The target was a KipI-family sensor histidine kinase inhibitor from Dermacoccaceae, possibly a single domain of it.

Target sequence: MILRPYADRGLLVDLPSRAGRRALLQALDGRADLEVVAGEHSVLVLAPPGRRATVAEELRALDLTRPVAADGAREHTIAVTYDGADLAVVAAVWGCSPEAVADRHASISWTVEFLGFTPGFGYLVTDQELPQMPRRDSPRTRIPAGSVALAAHYCGIYPQATPGGWQLIGHTDATLFDPGADDPALLHPGDTVRFSPSWP

Starting minibinder sequence: SFTYSFFASDLSDFDLSDFTFSGFDLSAFGPDFTLDPFFSDSTERDEDGRPTGTAYVFSEDGEIEAQVTLTIEEIEELHFLLALRFRR

The two are predicted to dock like this:
Amino acid sequence: MILRPYADRGLLVDLPSRAGRRALLQALDGRADLEVVAGEHSVLVLAPPGRRATVAEELRALDLTRPVAADGAREHTIAVTYDGADLAVVAAVWGCSPEAVADRHASISWTVEFLGFTPGFGYLVTDQELPQMPRRDSPRTRIPAGSVALAAHYCGIYPQATPGGWQLIGHTDATLFDPGADDPALLHPGDTVRFSPSWP
Amino acid sequence: SFTYSFFASDLSDFDLSDFTFSGFDLSAFGPDFTLDPFFSDSTERDEDGRPTGTAYVFSEDGEIEAQVTLTIEEIEELHFLLALRFRR
């Protein structure tokens, strides 16, 4: 674990393993006094004013080698229509038909590794070996809310319309983020997601 | 010991111009720019051997305003700052 000061009250936590980052996010889940922003390689932790040095010592004291505890992780089934504009690109990369892309993607139990990018955007991962998915050569300027996409080893669902270069495989009507709800994000780290094909 | 990267006065209410990346001036893009979803997928390196990637800077209307090469670390820090801005 490498800790770097960031701005007035931030700590950048560098954790090279996915398991270590997941363990950190779970250890911090009950800390209402901290603001935590996860990334692919690191985690940003914002301490209360004047508490950065104390929080840094608390982070160094964590045992991140323990197995990730299942502590209320949810299972989601998300209906998806596999009508994405990039299905043929994904099919070529996977070496199969677009229909087989849909079947394989729907057969996977995806795990929410972390949330990032925009509120409610989950970076979904699998233990299955999949070919690395390249980004589009030219990103789209507007991707509709509910778009289901692949890039690298991730699956993601766009909670709202944004630009982006991930390969689009389908769409869902599921609400990923509702700012009016007590728990605004549908997905939380450690949750599982299975996609259920729906047809027009 | 810790290595300093950046300083700002208050992460609860900040302007992205408070943050400086080597060779890149965020203030040129205004307060409403955005990036595409982050992940590391590049084998490219800078002159010091650090891994780099391409960040696409989008206007409020969704137009690409710039394509910049940054280290993967710098791109991740930008995504943290944008996530904090969305929460504010």
């Amino acid at each position: 674990m490498i800790l770097r000061p960031y701005a007035d009250r931030g700590l950048l936590v560098d954790l090279p393993s996915r398991a270590g980052r997941r363990a950190l996010l779970q250890a911090l889940d009950g800390r209402a006094d901290l603001e935590v922003v996860a990334g692919e390689h690191s985690v940003l932790v914002l301490a209360p004013p004047g508490r950065r040095a104390t929080v840094a010592e608390e982070l160094r004291a964590l045992d991140l080698t323990r197995p990730v505890a299942a502590d209320g992780a949810r299972e989601h089934t998300i209906a998806v229509t596999y009508d994405g504009a990039d299905l043929a690109v994904v099919a070529a990369v996977w070496g199969c038909s677009p229909e087989a892309v849909a079947d394989r993607h729907a057969s996977i139990s995806w795990t929410v590794e972390f949330l990032g990018f925009t509120p409610g955007f989950g970076y979904l991962v699998t233990d299955q070996e999949l070919p690395q998915m390249p980004r589009r050569d030219s990103p789209r300027t507007r991707i509709p809310a509910g778009s289901v996409a692949l890039a690298a080893h991730y699956c993601g669902i766009y909670p709202q319309a944004t630009p982006g270069g991930w390969q689009l495989i389908g769409h869902t009507d599921a609400t990923l983020f509702d700012p009016g709800a007590d728990d605004p994000a549908l997905l939380h780290p450690g949750d599982t997601v299975r996609f259920s094909p729906s047809w027009p | 010991s810790f290595t300093y990267s950046f300083f700002a006065s208050d992460l609860s209410d900040f302007d992205l111009s408070d943050f400086t990346f080597s060779g890149f001036d965020l203030s040129a893009f205004g307060p409403d720019f955005t990036l595409d979803p982050f992940f590391s997928d590049s084998t490219e390196r800078d002159e010091d051997g650090r891994p780099t990637g391409t960040a696409y800077v989008f206007s409020e209307d969704g137009e690409i305003e710039a394509q910049v090469t940054l280290t993967i670390e710098e791109i991740e820090e930008l995504h943290f700052l944008l996530a904090l801005r969305f929460r504010r």

All structures and effects described here were predicted computationally, and none was tested in the laboratory.

The first mutant was E76Q/E77S, in the binder's second helix. E76 had hydrogen-bonded to the backbone of target E40, H41 and S42 and to the S42 side chain, while E77 lay against target Y6. The pair was predicted to bind far worse than the starting design, and no reliable complex emerged. A carboxylate probably suited this cluster of hydrogen-bond partners better than an amide, although shortening E77 may also have mattered.

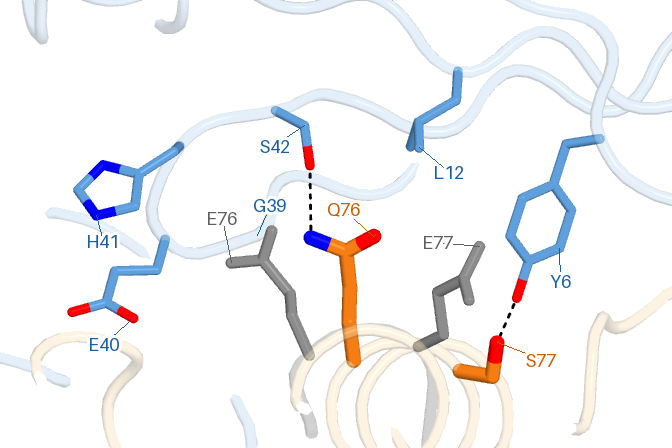
E76Q/E77S near target Y6, E40, H41 and S42, with old side chains gray, new ones orange and target residues blue. Each close-up shows one of several predicted models, with close polar atoms joined by dashes; the text counts only contacts that most of the models share.

F6L/F80K altered both binder helices. F6 had only grazed target A7, whereas F80 rested on target L12, V37, A38, G39, V43 and L44. Computed binding went down sharply, leaving the pose uncertain. A charged lysine was likely a poor match for that largely nonpolar patch.

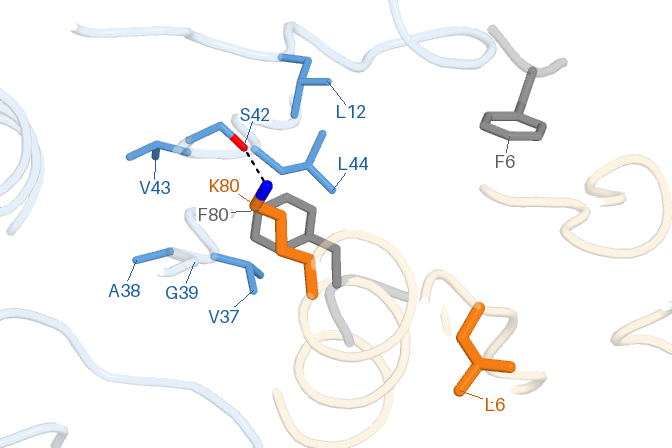
F6L/F80K with target L12, V37, V43 and L44.

In P37V/A83F, a loop proline nestled among target F117, F121, Y158 and W166 was replaced, along with a helical alanine at the edge of target V37. The mutant scored far below the starting design and could not be placed reliably. Proline stiffens a loop and stacks well on aromatic rings, and valine may have lost both advantages.

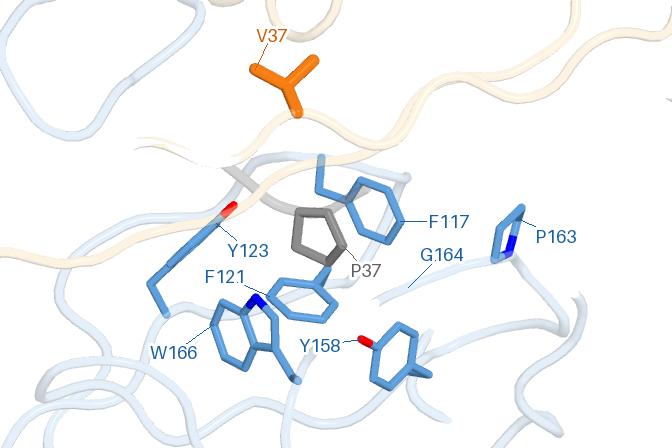
P37V among target F117, F121, Y158 and W166.

P37D/F39L changed the same proline and binder F39, which had contacted target R135, A151, A152, Y154 and W166. These replacements were expected to hurt greatly, and no dependable pose was found. Burying aspartate among aromatic rings was probably costly, and leucine offered less surface than phenylalanine.

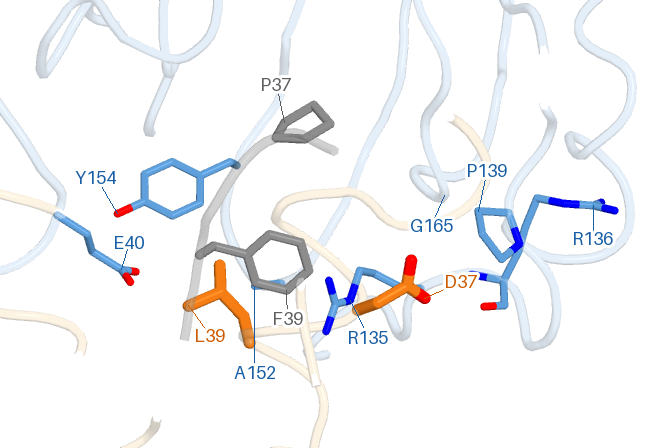
P37D/F39L near target R135, A152 and Y154.

F80H/F86N replaced two phenylalanines of the second helix: F80 on the nonpolar patch, and F86 against target T118 and P119. Computed binding went up, making this the best design so far. H80 stayed on target V37, A38 and L44 and added a hydrogen bond to S42, while N86 bonded to the backbone of target F117. Elsewhere, binder D36 gained hydrogen bonds to target G165 and W166, and binder F39 left target R135 and A151. The new polar contacts plausibly outweighed the lost packing, but neither replacement could be credited alone.

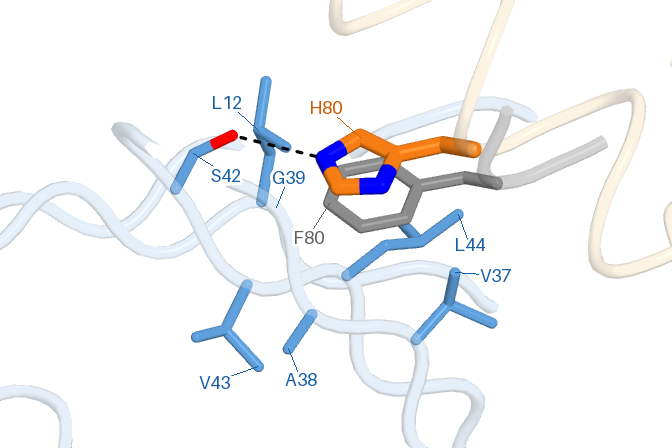
F80H beside target V37, A38, S42 and L44.

F39N/H80Y was built on that design, where binder F39 now lay against target G39, E40 and Y123, and H80 bonded to target S42. It was predicted to bind far worse, with no trustworthy pose. Asparagine removed an aromatic surface, and tyrosine may have been too long for the space that histidine filled.

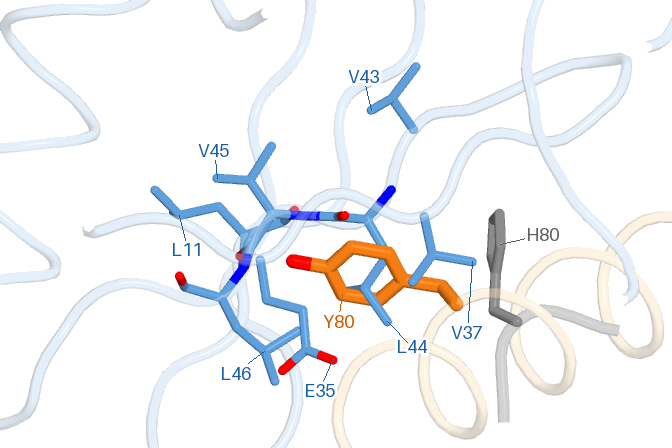
H80Y near target V37, V43, L44 and L46.

F7I/D10R changed binder F7, a first-helix residue without a stable target contact, and the loop residue D10, which sat near the like-charged target D8. It scored below the best design so far. Neither new side chain engaged the target steadily, and hydrogen bonds from binder S12 to target R9 and binder D36 to target W166 disappeared. Removing the apparent repulsion thus brought no net gain in this pair, perhaps because the neighboring loop was disturbed.

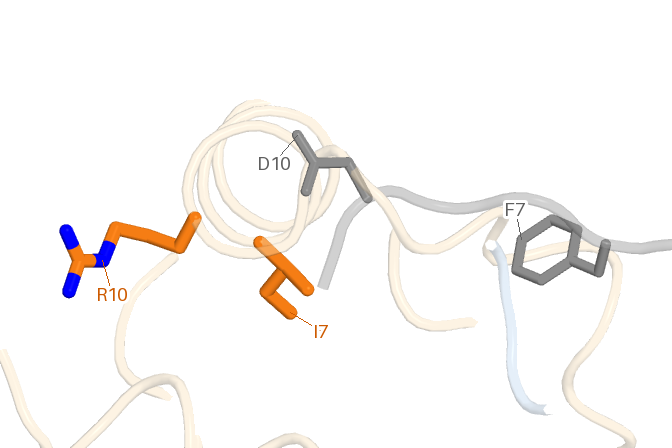
F7I/D10R, with no target residue close enough to be drawn.

In S12Q/T54Q, the binder's loop serine had hydrogen-bonded to target R9, and its strand threonine had bonded through the backbone to target R135. Computed binding fell steeply, and the binder's position became uncertain. Glutamine may have been too long to reproduce the serine's bond, while a backbone contact gave no clear reason for an effect at position 54.

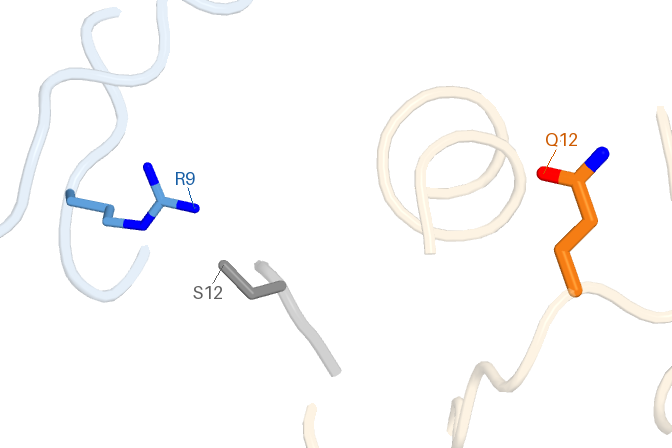
S12Q next to target R9.

F2W/P37F enlarged binder F2, then touching target P5, and P37, which sat in the aromatic pocket and now also bonded through its backbone to target Y123. The combination was expected to hurt severely and yielded no reliable complex. Phenylalanine matched the pocket's chemistry but probably not its size or the loop's shape.

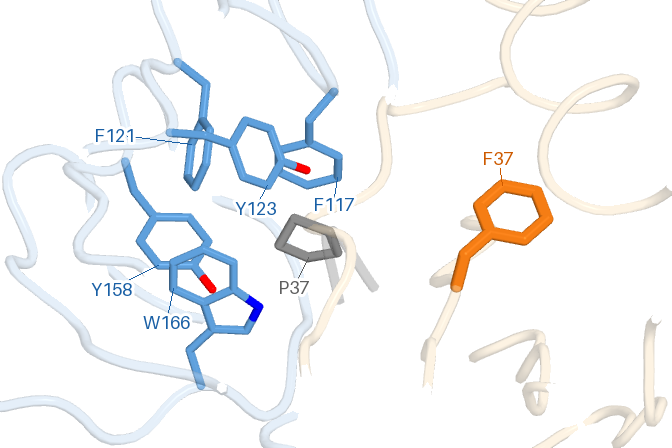
P37F among target F117, F121, Y123, Y158 and W166.

S9F/P37I paired another replacement of the pocket proline with one at binder S9, a loop residue joined backbone to backbone with target D8. This mutant scored far below the best design so far and lacked a credible pose. Branched isoleucine, though nonpolar, may have been unable to mimic the proline ring.

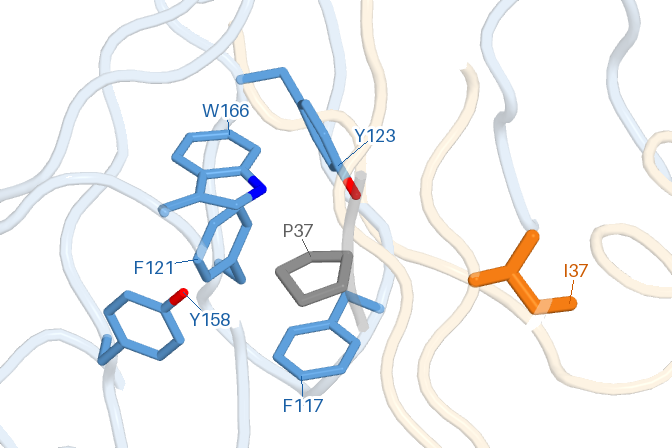
P37I with target F117, F121, Y158 and W166.

F2Y/P37I combined the same isoleucine with an added hydroxyl on binder F2, the neighbor of target P5. It was predicted to bind much worse, again without a settled pose. Every replacement of P37 had now accompanied a large loss, which pointed to the proline itself, although it was never changed alone.

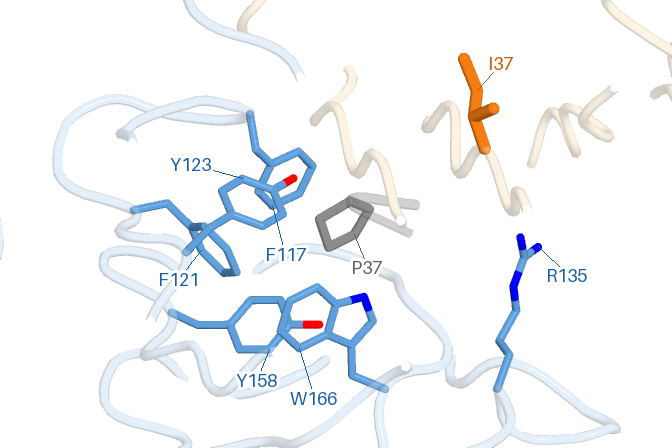
P37I near target F117, Y123, R135 and W166.

H80E/L84H changed two positions one helical turn apart. Binder H80 had contacted target V37, A38, S42 and L44, and L84 had lain against target E35, V37 and L46. Computed binding went down greatly, and no pose could be trusted. Like lysine earlier, glutamate presumably brought an unwelcome charge to the nonpolar patch, and histidine made position 84 more polar as well.

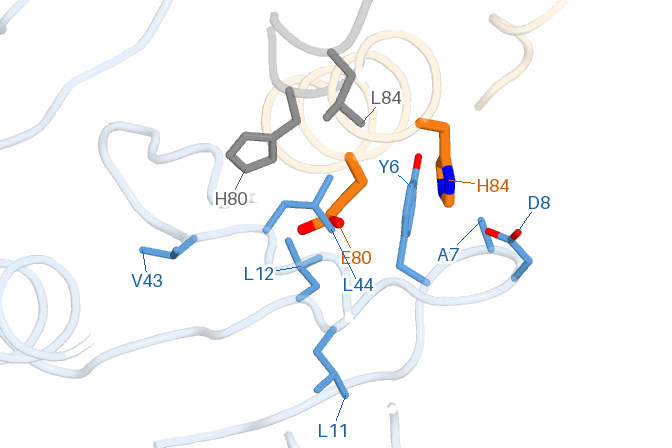
H80E/L84H near target Y6, L12, V43 and L44.

S9F/D36G replaced the binder serine beside target D8 and the loop aspartate that touched target G164 and hydrogen-bonded to G165 and W166. The mutant scored far below the best design so far, with no dependable placement. Glycine removed a polar anchor and probably loosened the loop just before P37, though S9F, present in two large losses, could also have contributed.

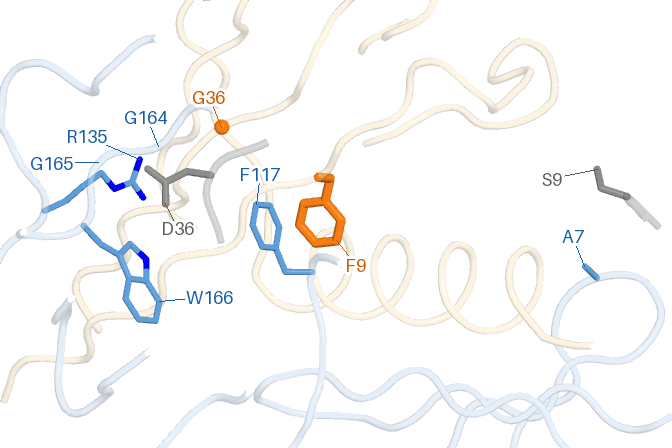
S9F/D36G with target A7, G164, G165 and W166.

F38Y/Y56W exchanged aromatic residues in the binder's loop and first strand. F38 had by then settled against target R135, A151, A152 and W166, and Y56 against R135 and P139. The pair was expected to help and became the best design so far. Y38 kept R135 and A151, while W56 kept both partners and also reached target G165. The broader tryptophan ring may have covered this surface better, but it was not tested separately, and the salt bridge from binder R87 to target E35 was lost.

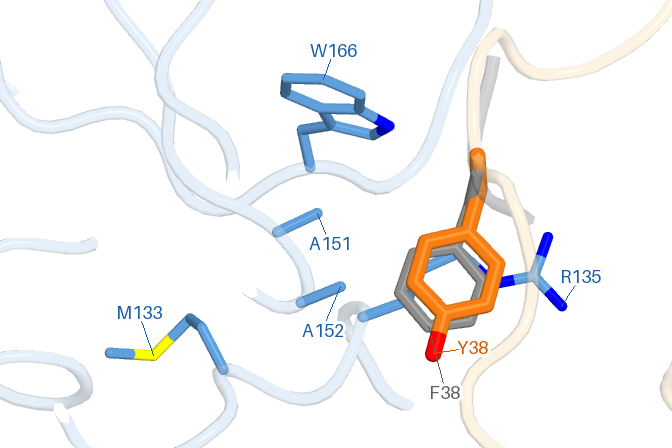
F38Y beside target R135, A151, A152 and W166.

L35I/T54D altered a binder loop leucine that only brushed target F117 and the strand threonine whose backbone bonded to target R135. It was predicted to bind better, and both replacements were carried forward. The new residues kept the old contacts. Farther away, binder F2 and F6 gained packing on target R4 and Y6, respectively, while binder F19 left Y6 and binder E73 lost its salt bridge to R4. A negative charge near R135 may have been favorable, but D54 showed no salt bridge, and the contacts did not clearly explain the gain.

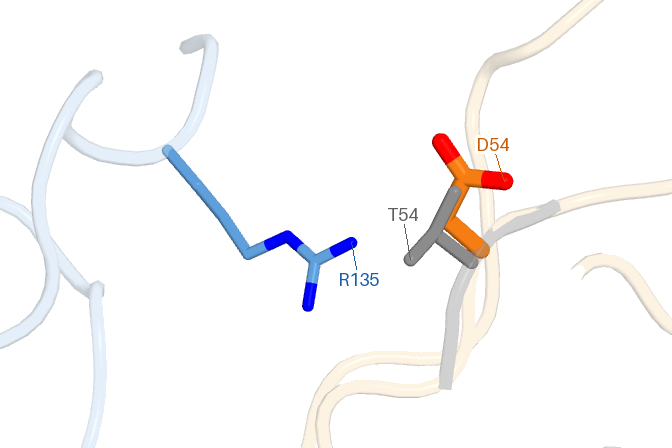
T54D next to target R135.

G62Q/L82N replaced a binder loop glycine at the fringe of target R140, T141 and P163, and a helical leucine resting on target F117. Computed binding dropped far below that of the best design so far, and the pose became unreliable. Asparagine probably gave up nonpolar packing on F117, and the loop may have needed glycine's flexibility.

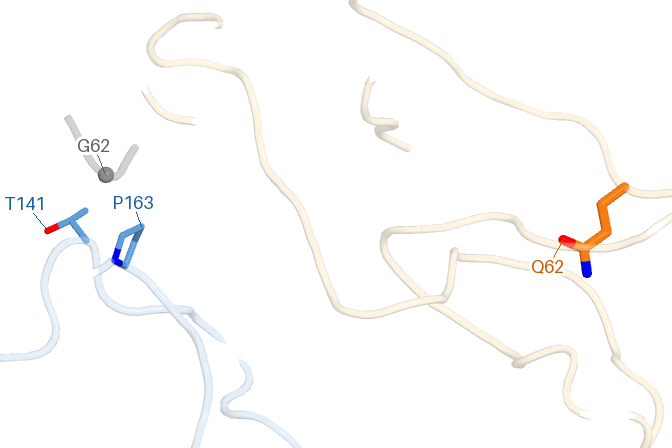
G62Q near target T141 and P163.

D10Y/G62I changed the binder aspartate near target D8 and the same glycine bordering target P163. It was predicted to bind far worse, with no convincing complex. Both replacements of G62 had accompanied large losses, suggesting little tolerance for a side chain there, but D10Y may have shared the blame.

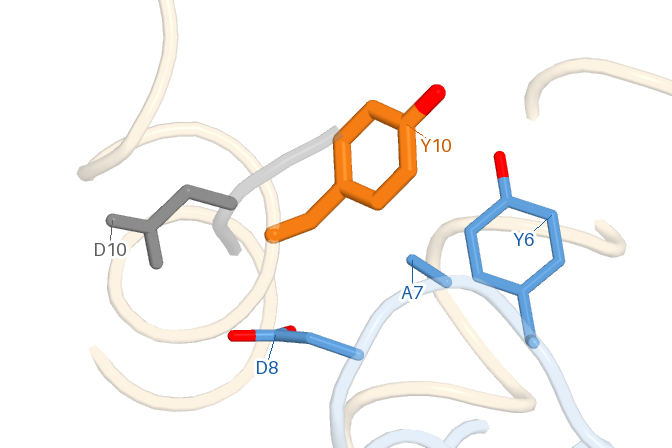
D10Y near target Y6, A7 and D8.

The best design overall carried L35I/F38Y/T54D/Y56W/H80 and N86, the last two from F80H/F86N. It had a confidently modelled interface and was predicted to bind far better than the starting design.

Final sequence: SFTYSFFASDLSDFDLSDFTFSGFDLSAFGPDFTIDPYFSDSTERDEDGRPTGDAWVFSEDGEIEAQVTLTIEEIEELHHLLALRNRR

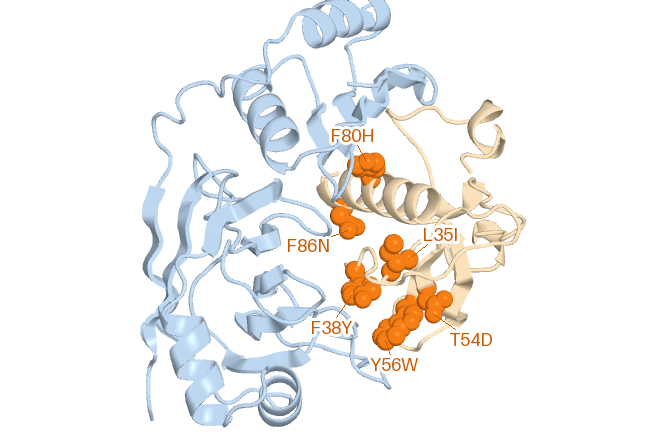
The final complex, with the target pale blue, the binder pale orange and side chains that differ from the start as orange spheres.

Taken together, the predictions favored a binder that gripped the target with both a loop and a helix. In the binder's loop, they favored proline at 37 for the pocket of target F117, F121, Y158 and W166, aspartate at 36 for target R135 and G165, and aromatic rings at 38 and 39. Strand aromatics at 56 and 58 covered target P139. Along the helix, they favored glutamate at 76 for the target's E40–S42 segment, a compact, uncharged ring at 80 able to bond to target S42, leucines at 82 and 84 for target F117 and V37/L46, and asparagine at 86 for the target's F117 backbone.

The changes to avoid were replacing binder P37 or G62, placing a charge or a longer ring at 80, and stripping the polar anchors at 36 and 76. Relieving the like-charge contact at binder D10 brought no predicted benefit in either mutant. Because all replacements came in pairs, each of these preferences remained an inference.